# Side-chain replacements in a minibinder against a DUF2383 protein

A tyrosine, with a phenylalanine beside it, marks the helical site studied on the DUF2383 domain-containing protein from Alienimonas. The site also contains aliphatic and charged side chains. A 67-residue minibinder was varied against it, with each variant compared to the working design, the best one up to that point. All structures and outcomes were computed, and none was checked by experiment.

Target sequence: MSYKTVRELFEHVGRWQKRVEEFCEDVADRSANDRTSAMMNYFAGHERELGRILNEYPKTERAGVLDTWIQHTSEDDVRTFFQKADLDPDQPLDEATATVVEFDDRLRDMYRTLSESSQVPPRVQAVFQNLLEAQEWQTLRNSWSASDSEQYSEGVA

Starting binder sequence: SELDELMDELGLTESLRKVIKHIANRFNEEKVIEVLRKLKEKGIDDQDDILIYMIGVFYFPELYKDI

Predicted starting complex, target first:
Amino acid sequence: MSYKTVRELFEHVGRWQKRVEEFCEDVADRSANDRTSAMMNYFAGHERELGRILNEYPKTERAGVLDTWIQHTSEDDVRTFFQKADLDPDQPLDEATATVVEFDDRLRDMYRTLSESSQVPPRVQAVFQNLLEAQEWQTLRNSWSASDSEQYSEGVA
Amino acid sequence: SELDELMDELGLTESLRKVIKHIANRFNEEKVIEVLRKLKEKGIDDQDDILIYMIGVFYFPELYKDI
């Protein structure tokens, strides 16, 4: 049975989130539709904020958490999905969006599984529960989103 | 299912149905049906507009709270 540290898992997740952030920015930059650009920039901001949350975990207070061993297979569903995903920014919007939301869903499922696993210490389970909650209630907090929100809300409503 | 029938009536693409089913599973299927019916009532039939609206309502509720 193969093991990895929580630190290694967070490094992989951070790289995946950064790649999805860049993908969303690329889609936004290539779109002639302002509403599509705003949506994809919101997705990019979502991934960027979640990446900041992972990176701001206090390393000294959480050294025991980050050095905890978990089964290396814990990330397999997310890793396999990401390996098969088409991150071509020229693909149709519905396909690009499906990739982004499915990545989000699979990452949430991984956090839920780890937060409930009896093979994971309770302190580490709590970390994954906090990440799961952040994933479920994520909102954009940068200053541009309020202006863009008014534009797109009026266009949809 | 009621959701499947509504998506058929709206002529949604396979990928958009995948997104909407993920939203229904993650959040609330009854709410998804309600929002889709509002879009149909308002005459919103563009696939990209439907996509953008659905993502906004469920993934970014602070941005779409008045809908």

In the starting model, binder helix 2 ran along target residues D94 to R108. Helix 4 lay against target M39, F43, L93 and T97, and the binder's C-terminal region reached target Y42. Every replacement below was made in the binder.

## Helix 2 and the target surface around A98

Model output for S15A indicated improved binding to the target. Both serine and alanine packed against target D94 and E95, so the contacts alone did not explain the gain. Alanine's greater preference for helices may have helped. The replacement entered the working design.

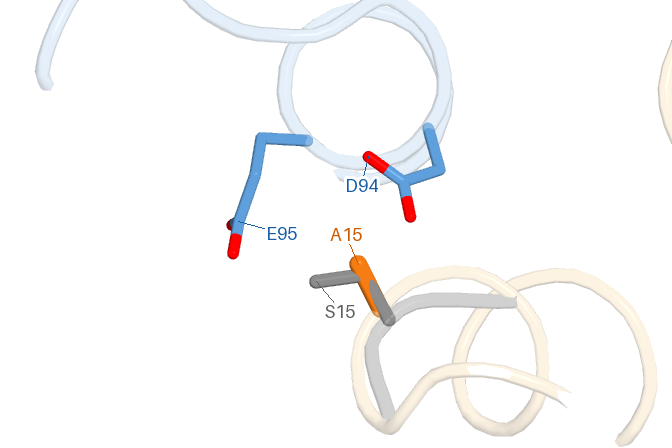
S15A beside target D94 and E95, with the old side chain in gray, the new one in orange and target residues in blue. In every panel, a dashed line is a polar contact in that particular model; the text counts only contacts that most of the models share.

Once V19W and E62L were made, the predicted interaction was severely undermined, and no reliable binding arrangement emerged. Binder V19 had rested on target T97, A98 and V101, while E62 in helix 5 had touched target S143. Tryptophan was probably too large for the valine's space, although the two replacements were not separated.

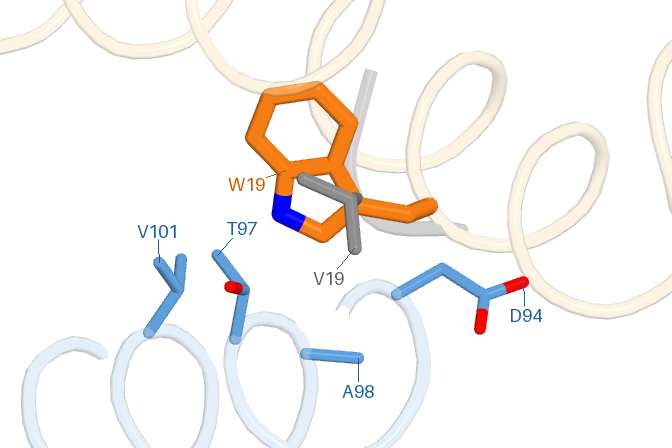
V19W with target D94, T97, A98 and V101.

With V19I introduced, the predicted affinity fell. The isoleucine kept target T97 and A98 but exchanged V101 for D94, and the binder shifted. Even one added carbon appeared to disturb the fit, so valine was retained.

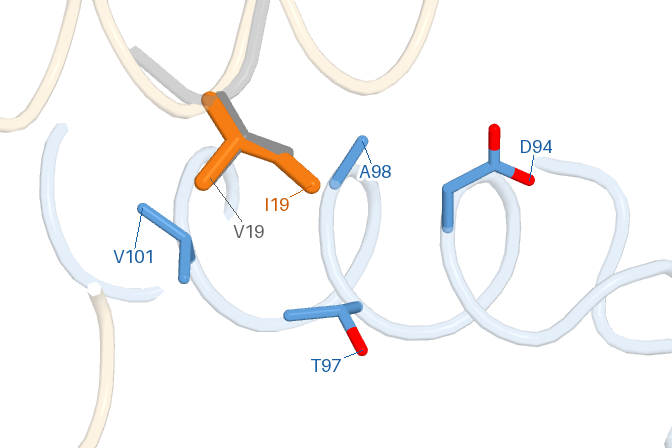
V19I with target D94, T97, A98 and V101.

## Helix 4 and the charged residues of the site

For D49G, the model indicated impaired binding. The aspartate in helix 4 had formed a salt bridge with target R35, whereas glycine made no persistent contact. Both the lost charge pair and glycine's tendency to loosen helices could have contributed.

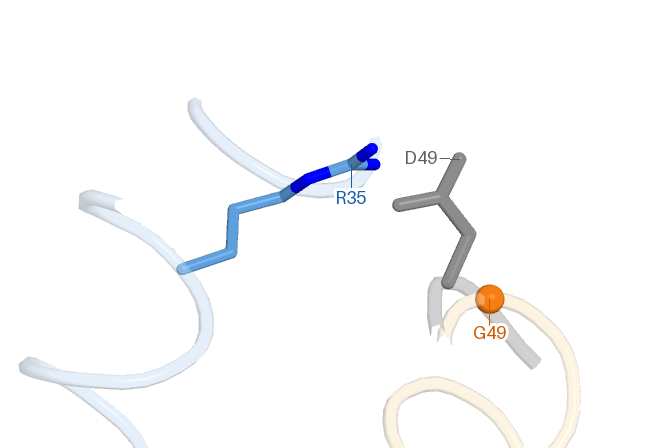
D49G with target R35.

The pair V19N and R26Y greatly weakened the computed interaction, leaving the binder without a dependable placement. Binder V19 had covered target T97, A98 and V101. Binder R26 had formed a salt bridge with target D104 while lying against the like-charged R108. The variant put a polar amide on a largely nonpolar patch and removed a charge pair, and either may have been responsible.

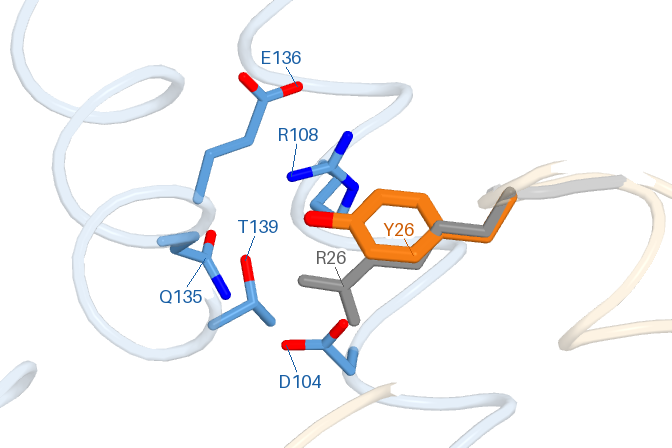
R26Y, laid onto the earlier design's pose, with target D104, R108, Q135, E136 and T139.

With Y59R in place, the modelled affinity dropped. The tyrosine in helix 4 had packed against target F43, whereas the arginine lay against target W137 in a shifted complex. Binder H22 gained a hydrogen bond to target D105, but this apparently did not make up for losing an aromatic ring at the hydrophobic surface.

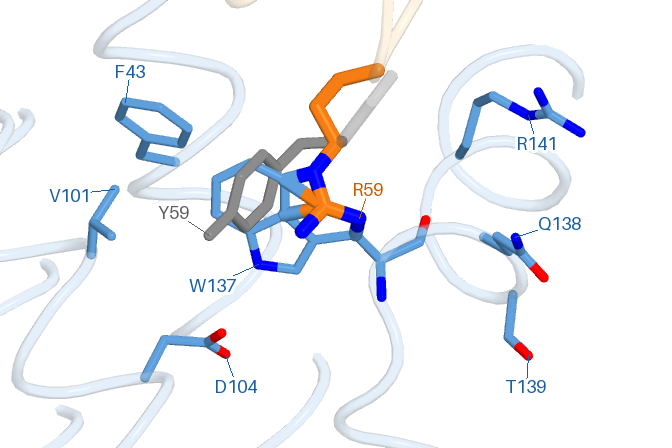
Y59R with nearby target residues, including F43, V101, D104 and W137.

Model output for L51Y showed sharply impaired binding. The leucine had sat against target L93, D94 and T97, and with tyrosine the complex could not be modelled with confidence. The position seemed to need a nonpolar side chain of moderate size, leaving little room for a rigid ring with a hydroxyl.

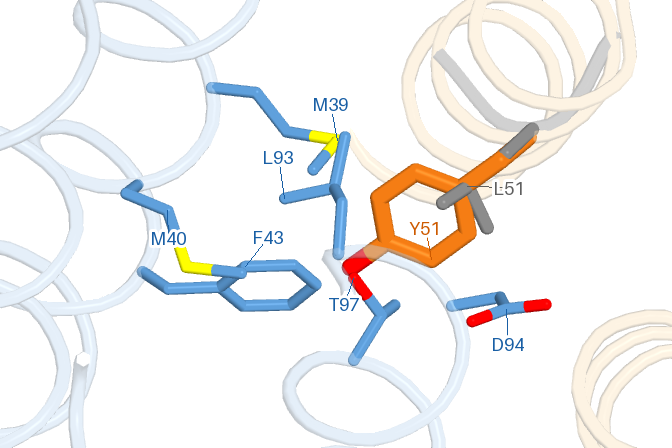
L51Y, laid onto the earlier design's pose, with target residues including M39, F43, L93, D94 and T97.

## The face of helix 2 toward target E95 and D105

Once A15P and H22Y were made, the predicted interaction remained about that of the working design. Proline kept the alanine's contacts with target D94 and E95, and was perhaps tolerated because it lay near the start of the helix. Tyrosine packed on target V101 and D105 as histidine had, but lacked its hydrogen bond to the V101 backbone. The binder shifted, and its Y59 reached target Y42. Opposing effects may have cancelled, and neither replacement was kept.

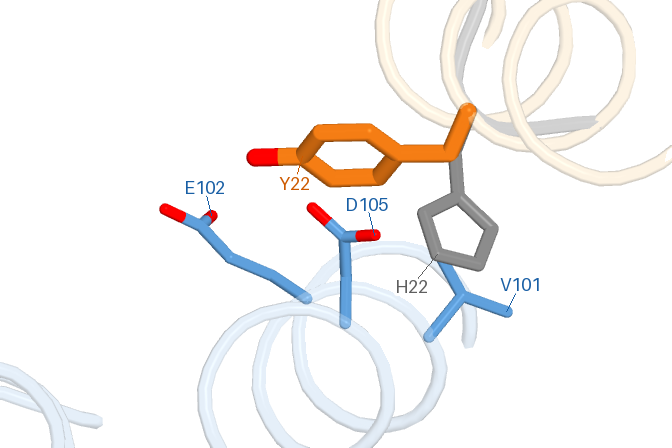
H22Y with target V101, E102 and D105, with the old binder laid onto the new pose.

With A15N introduced, the expected affinity declined. Asparagine touched the same target residues, D94 and E95, so the contacts offered no explanation. Taken with the serine, alanine and proline variants, the result suggested that a compact nonpolar residue suited this position better than a polar one.

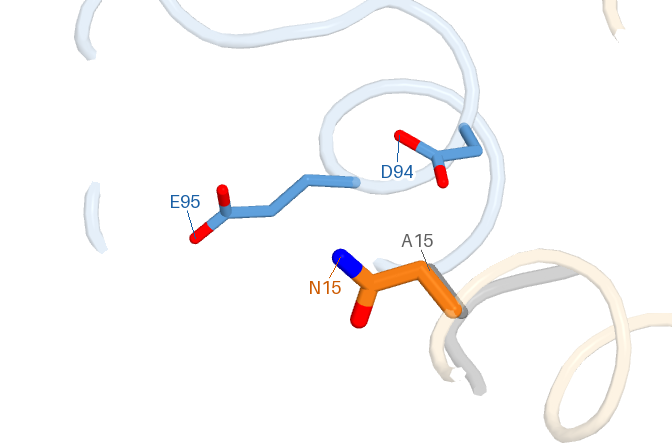
A15N with target D94 and E95.

## Target Y42 and R108

The model indicated improved binding for D66K. The aspartate in helix 5 had no lasting contact, while the lysine packed against target Y42, an aromatic surface well suited to its long aliphatic stem. As the binder shifted, its H22 gained a hydrogen bond to target D105, its F60 reached target H46 and its L63 reached target A38. The benefit may therefore have been spread across the interface. D66K joined S15A in the working design.

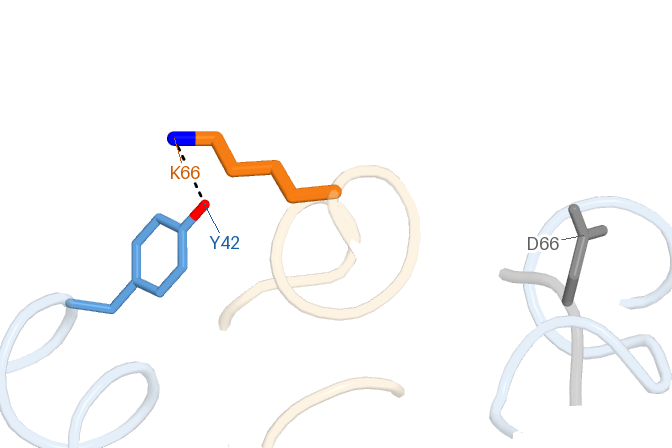
D66K with target Y42, with the old binder laid onto the new pose.

Once R26H was made, the computed interaction was essentially preserved. Histidine gave up the salt bridge with target D104, but it also removed the like-charge encounter with target R108 and formed hydrogen bonds to D105 and R108. Packing was lost between binder H22 and target E102, and between binder Y59 and target V101. Gains and losses appeared to balance, and arginine stayed.

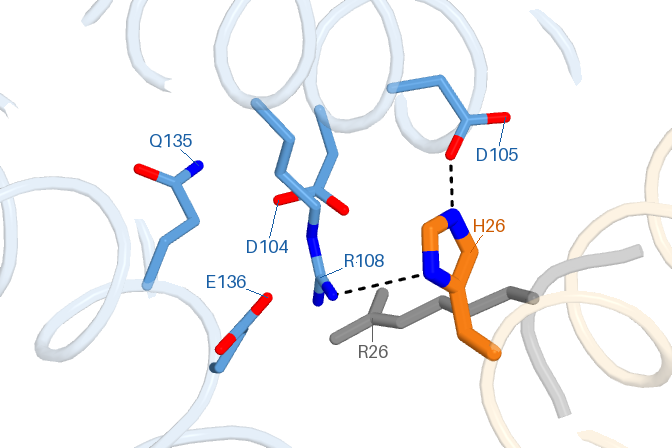
R26H with target D104, D105, R108, Q135 and E136.

## Helix 4 near target M39 and W144

With I52W and Y53I introduced, the predicted affinity fell. Tryptophan kept the isoleucine's contacts with target R35 and M39 but not with L93, and position 53 moved from target V156 to Y152. Binder Y64 gained a hydrogen bond to the backbone of target S153, while binder D48 left target L93 and binder K66 left target Y42. Poorer coverage of L93 was a plausible cause, though neither replacement was tested alone.

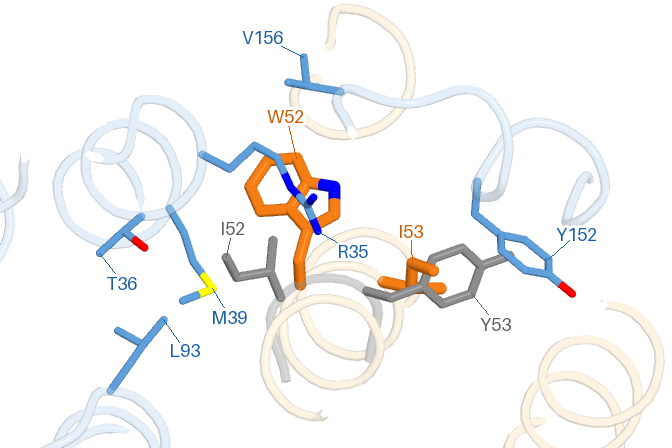
I52W and Y53I with target R35, T36, M39, L93, Y152 and V156.

Model output for I52V with F58M pointed to impaired binding. Valine also kept target R35 and M39 and lost L93. Binder F58 had only grazed target N142, whereas methionine packed against target W144. The hydrogen bond from binder H22 to target D105 disappeared, as did the packing of binder Y64 and K66 on target Y152 and Y42, respectively. Both a larger and a smaller residue at position 52 had thus lost L93, but each came with a second replacement that could share the blame.

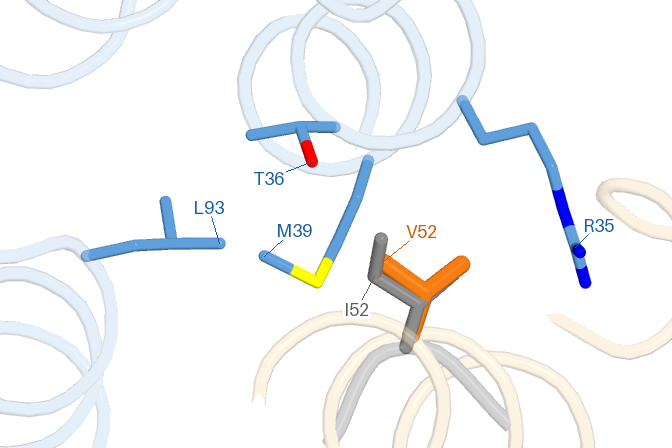
I52V with target R35, T36, M39 and L93.

F58I on its own strongly undermined the predicted interaction. The phenylalanine's contact with target N142 had been marginal, and isoleucine made no consistent contact. However, the binder moved, its Y59 left target V101, and its F60 left target F43 and H46. F58 may have supported the placement of these aromatic neighbours, a role that a shorter, β-branched side chain filled poorly.

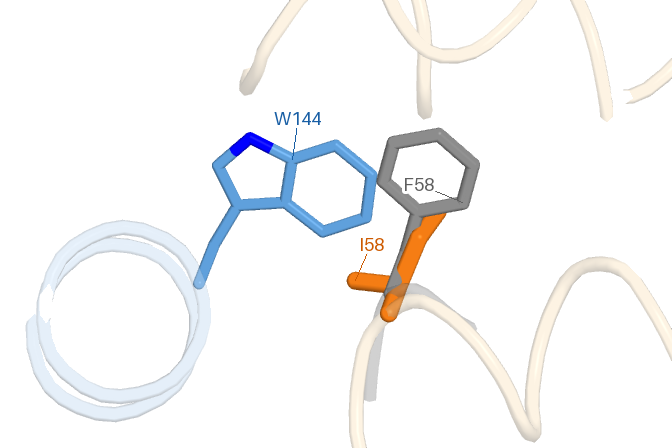
F58I with target W144, with the old binder laid onto the new pose.

## Helix 5 and target A38, M39 and Y42

With L63F and K65E introduced, the predicted affinity rose. Phenylalanine met the same target residues as leucine, A38, M39 and Y42, and its broader ring may have covered them more fully. Binder K65 had touched target Q151, while glutamate had no stable partner. The binder shifted, and its Y64 and K66 left target Y152 and Y42, so the gain did not require those contacts. Neither replacement could be credited alone, and both passed into the working design.

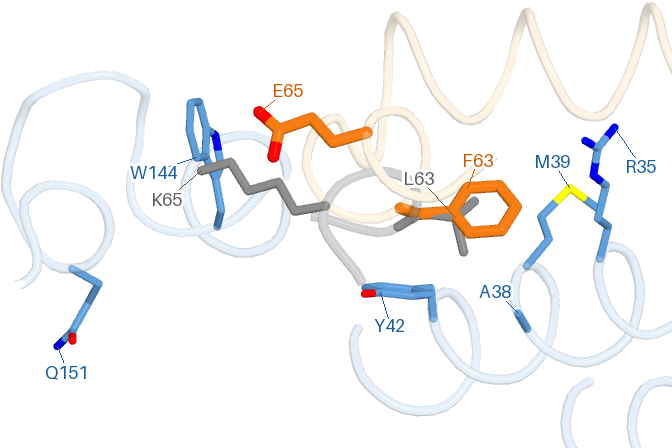
L63F and K65E with target R35, A38, M39, Y42, W144 and Q151.

## Positions in and around the contact surface

For N28S, the model indicated impaired binding. Neither asparagine nor serine at this loop position kept a contact with the target, although the binder changed its placement. The contacts did not account for the loss, which may have arisen from a change in the loop after helix 2.

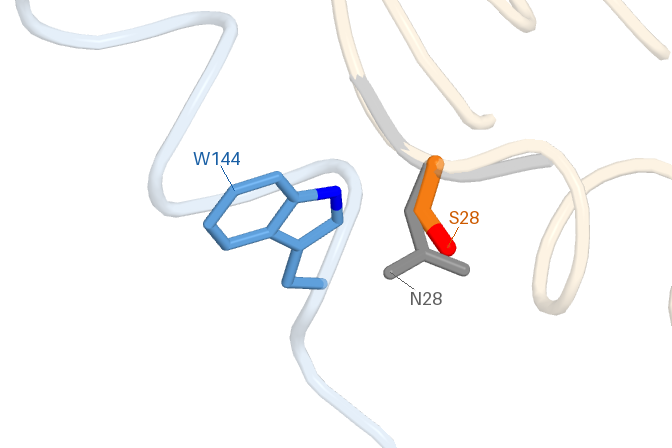
N28S with target W144, with the old binder laid onto the new pose.

Once L51K was made, the computed interaction was greatly weakened, and no credible complex was obtained. Lysine replaced the leucine that packed on target L93, D94 and T97. The nearby aspartate did not rescue it, probably because burying a charge here was costly. As with tyrosine, the result suggested a need for a well-fitted, nonpolar side chain.

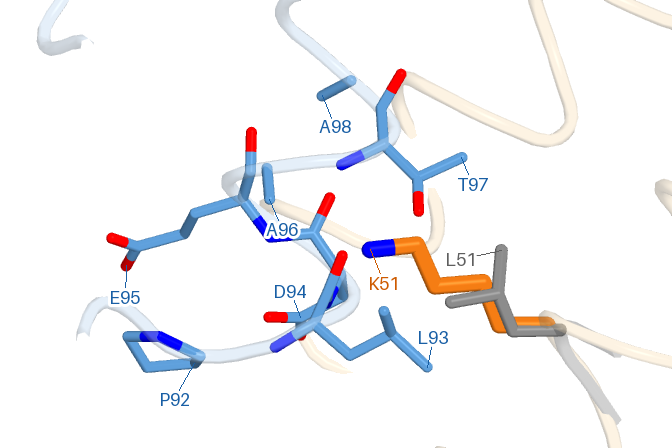
L51K, laid onto the earlier design's pose, with target residues P92 to A98.

With I23L introduced, the expected affinity held roughly steady. Neither residue at this helix 2 position maintained contact with the target. The binder shifted, but exchanging one aliphatic isomer for another appeared to matter little, and isoleucine was kept.

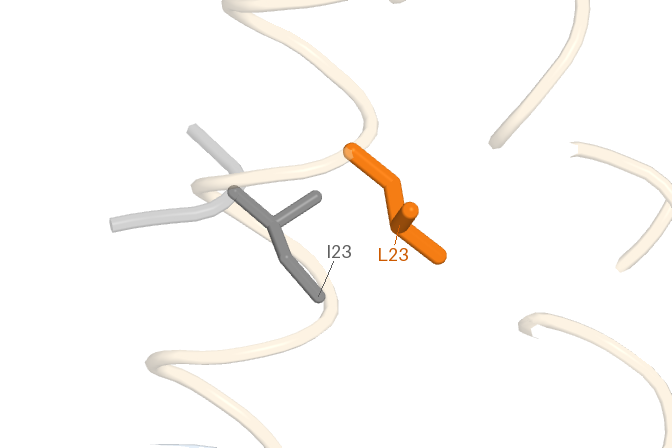
I23L, with no target residue close enough to be drawn.

Model output for P61Y showed heavily impaired binding. The proline at the start of helix 5 had no regular target contact, and tyrosine only brushed target N142, W144 and Y152. In the rearranged complex, binder Y59 exchanged target V101 for Y42, binder F60 exchanged target F43 for A38 and M39, and binder R26 no longer packed on target R108. Proline's rigid backbone had probably helped to hold the preceding aromatic residues in position. The working design was left unchanged.

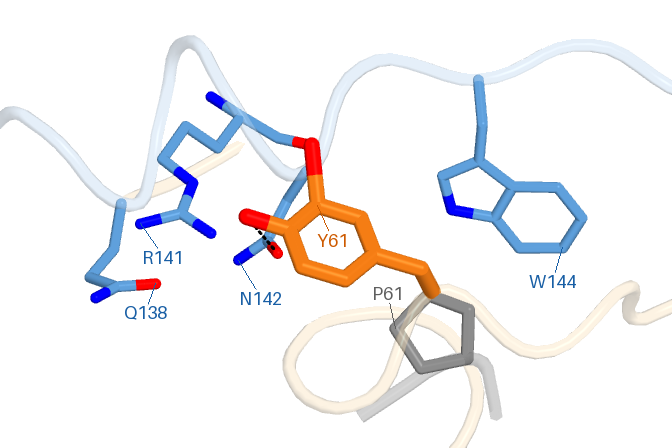
P61Y with target Q138, R141, N142 and W144, with the old binder laid onto the new pose.

## What the target wants from a binder

The best design carried S15A, L63F, K65E and D66K. It was predicted to bind far better than the starting design, and its interface was modelled with confidence.

Final binder sequence: SELDELMDELGLTEALRKVIKHIANRFNEEKVIEVLRKLKEKGIDDQDDILIYMIGVFYFPEFYEKI

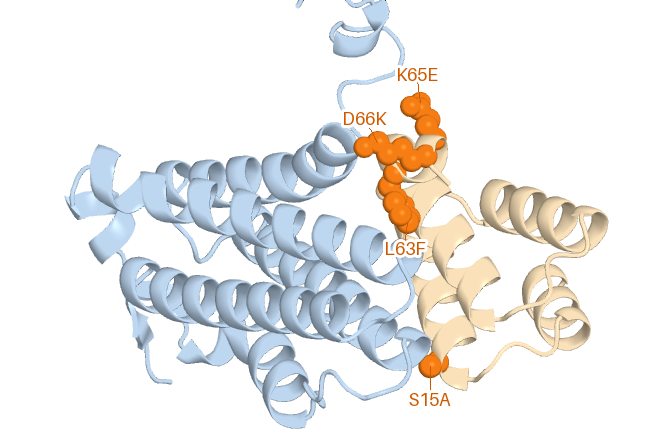
The whole final complex, with the target in pale blue, the binder in pale orange and the side chains that differ from the start as orange spheres.

The predictions favored closely fitted nonpolar residues over the target's L93 to V101 stretch: binder A15 beside D94 and E95, V19 on T97 and A98, and L51 on L93, D94 and T97. Binder I55, which was never varied, linked this patch to target M39 and F43. Aromatic side chains carried the adjoining surface, with binder Y59 on target V101 and T139, F60 on Y42, F43 and H46, and F63 on A38, M39 and Y42. F63 was favored only as tested, alongside E65, and lysine was preferred to aspartate at position 66 even though its contact did not persist.

Polar groups suited the charged parts of the site. Binder T13 hydrogen-bonded to target D94, H22 lay against target V101, E102 and D105, and R26 paired with target D104, although histidine at position 26 served about as well. Aspartate was preferred to glycine at binder position 49.

The predictions argued against added bulk at binder position 19, a polar residue at 15, tyrosine or lysine at 51, and arginine at 59. They also favored keeping I52 and Y53, on the evidence of paired replacements, and retaining N28, F58 and P61. Those three barely engaged the target, yet replacing each lowered the predicted binding, probably by displacing the residues that did.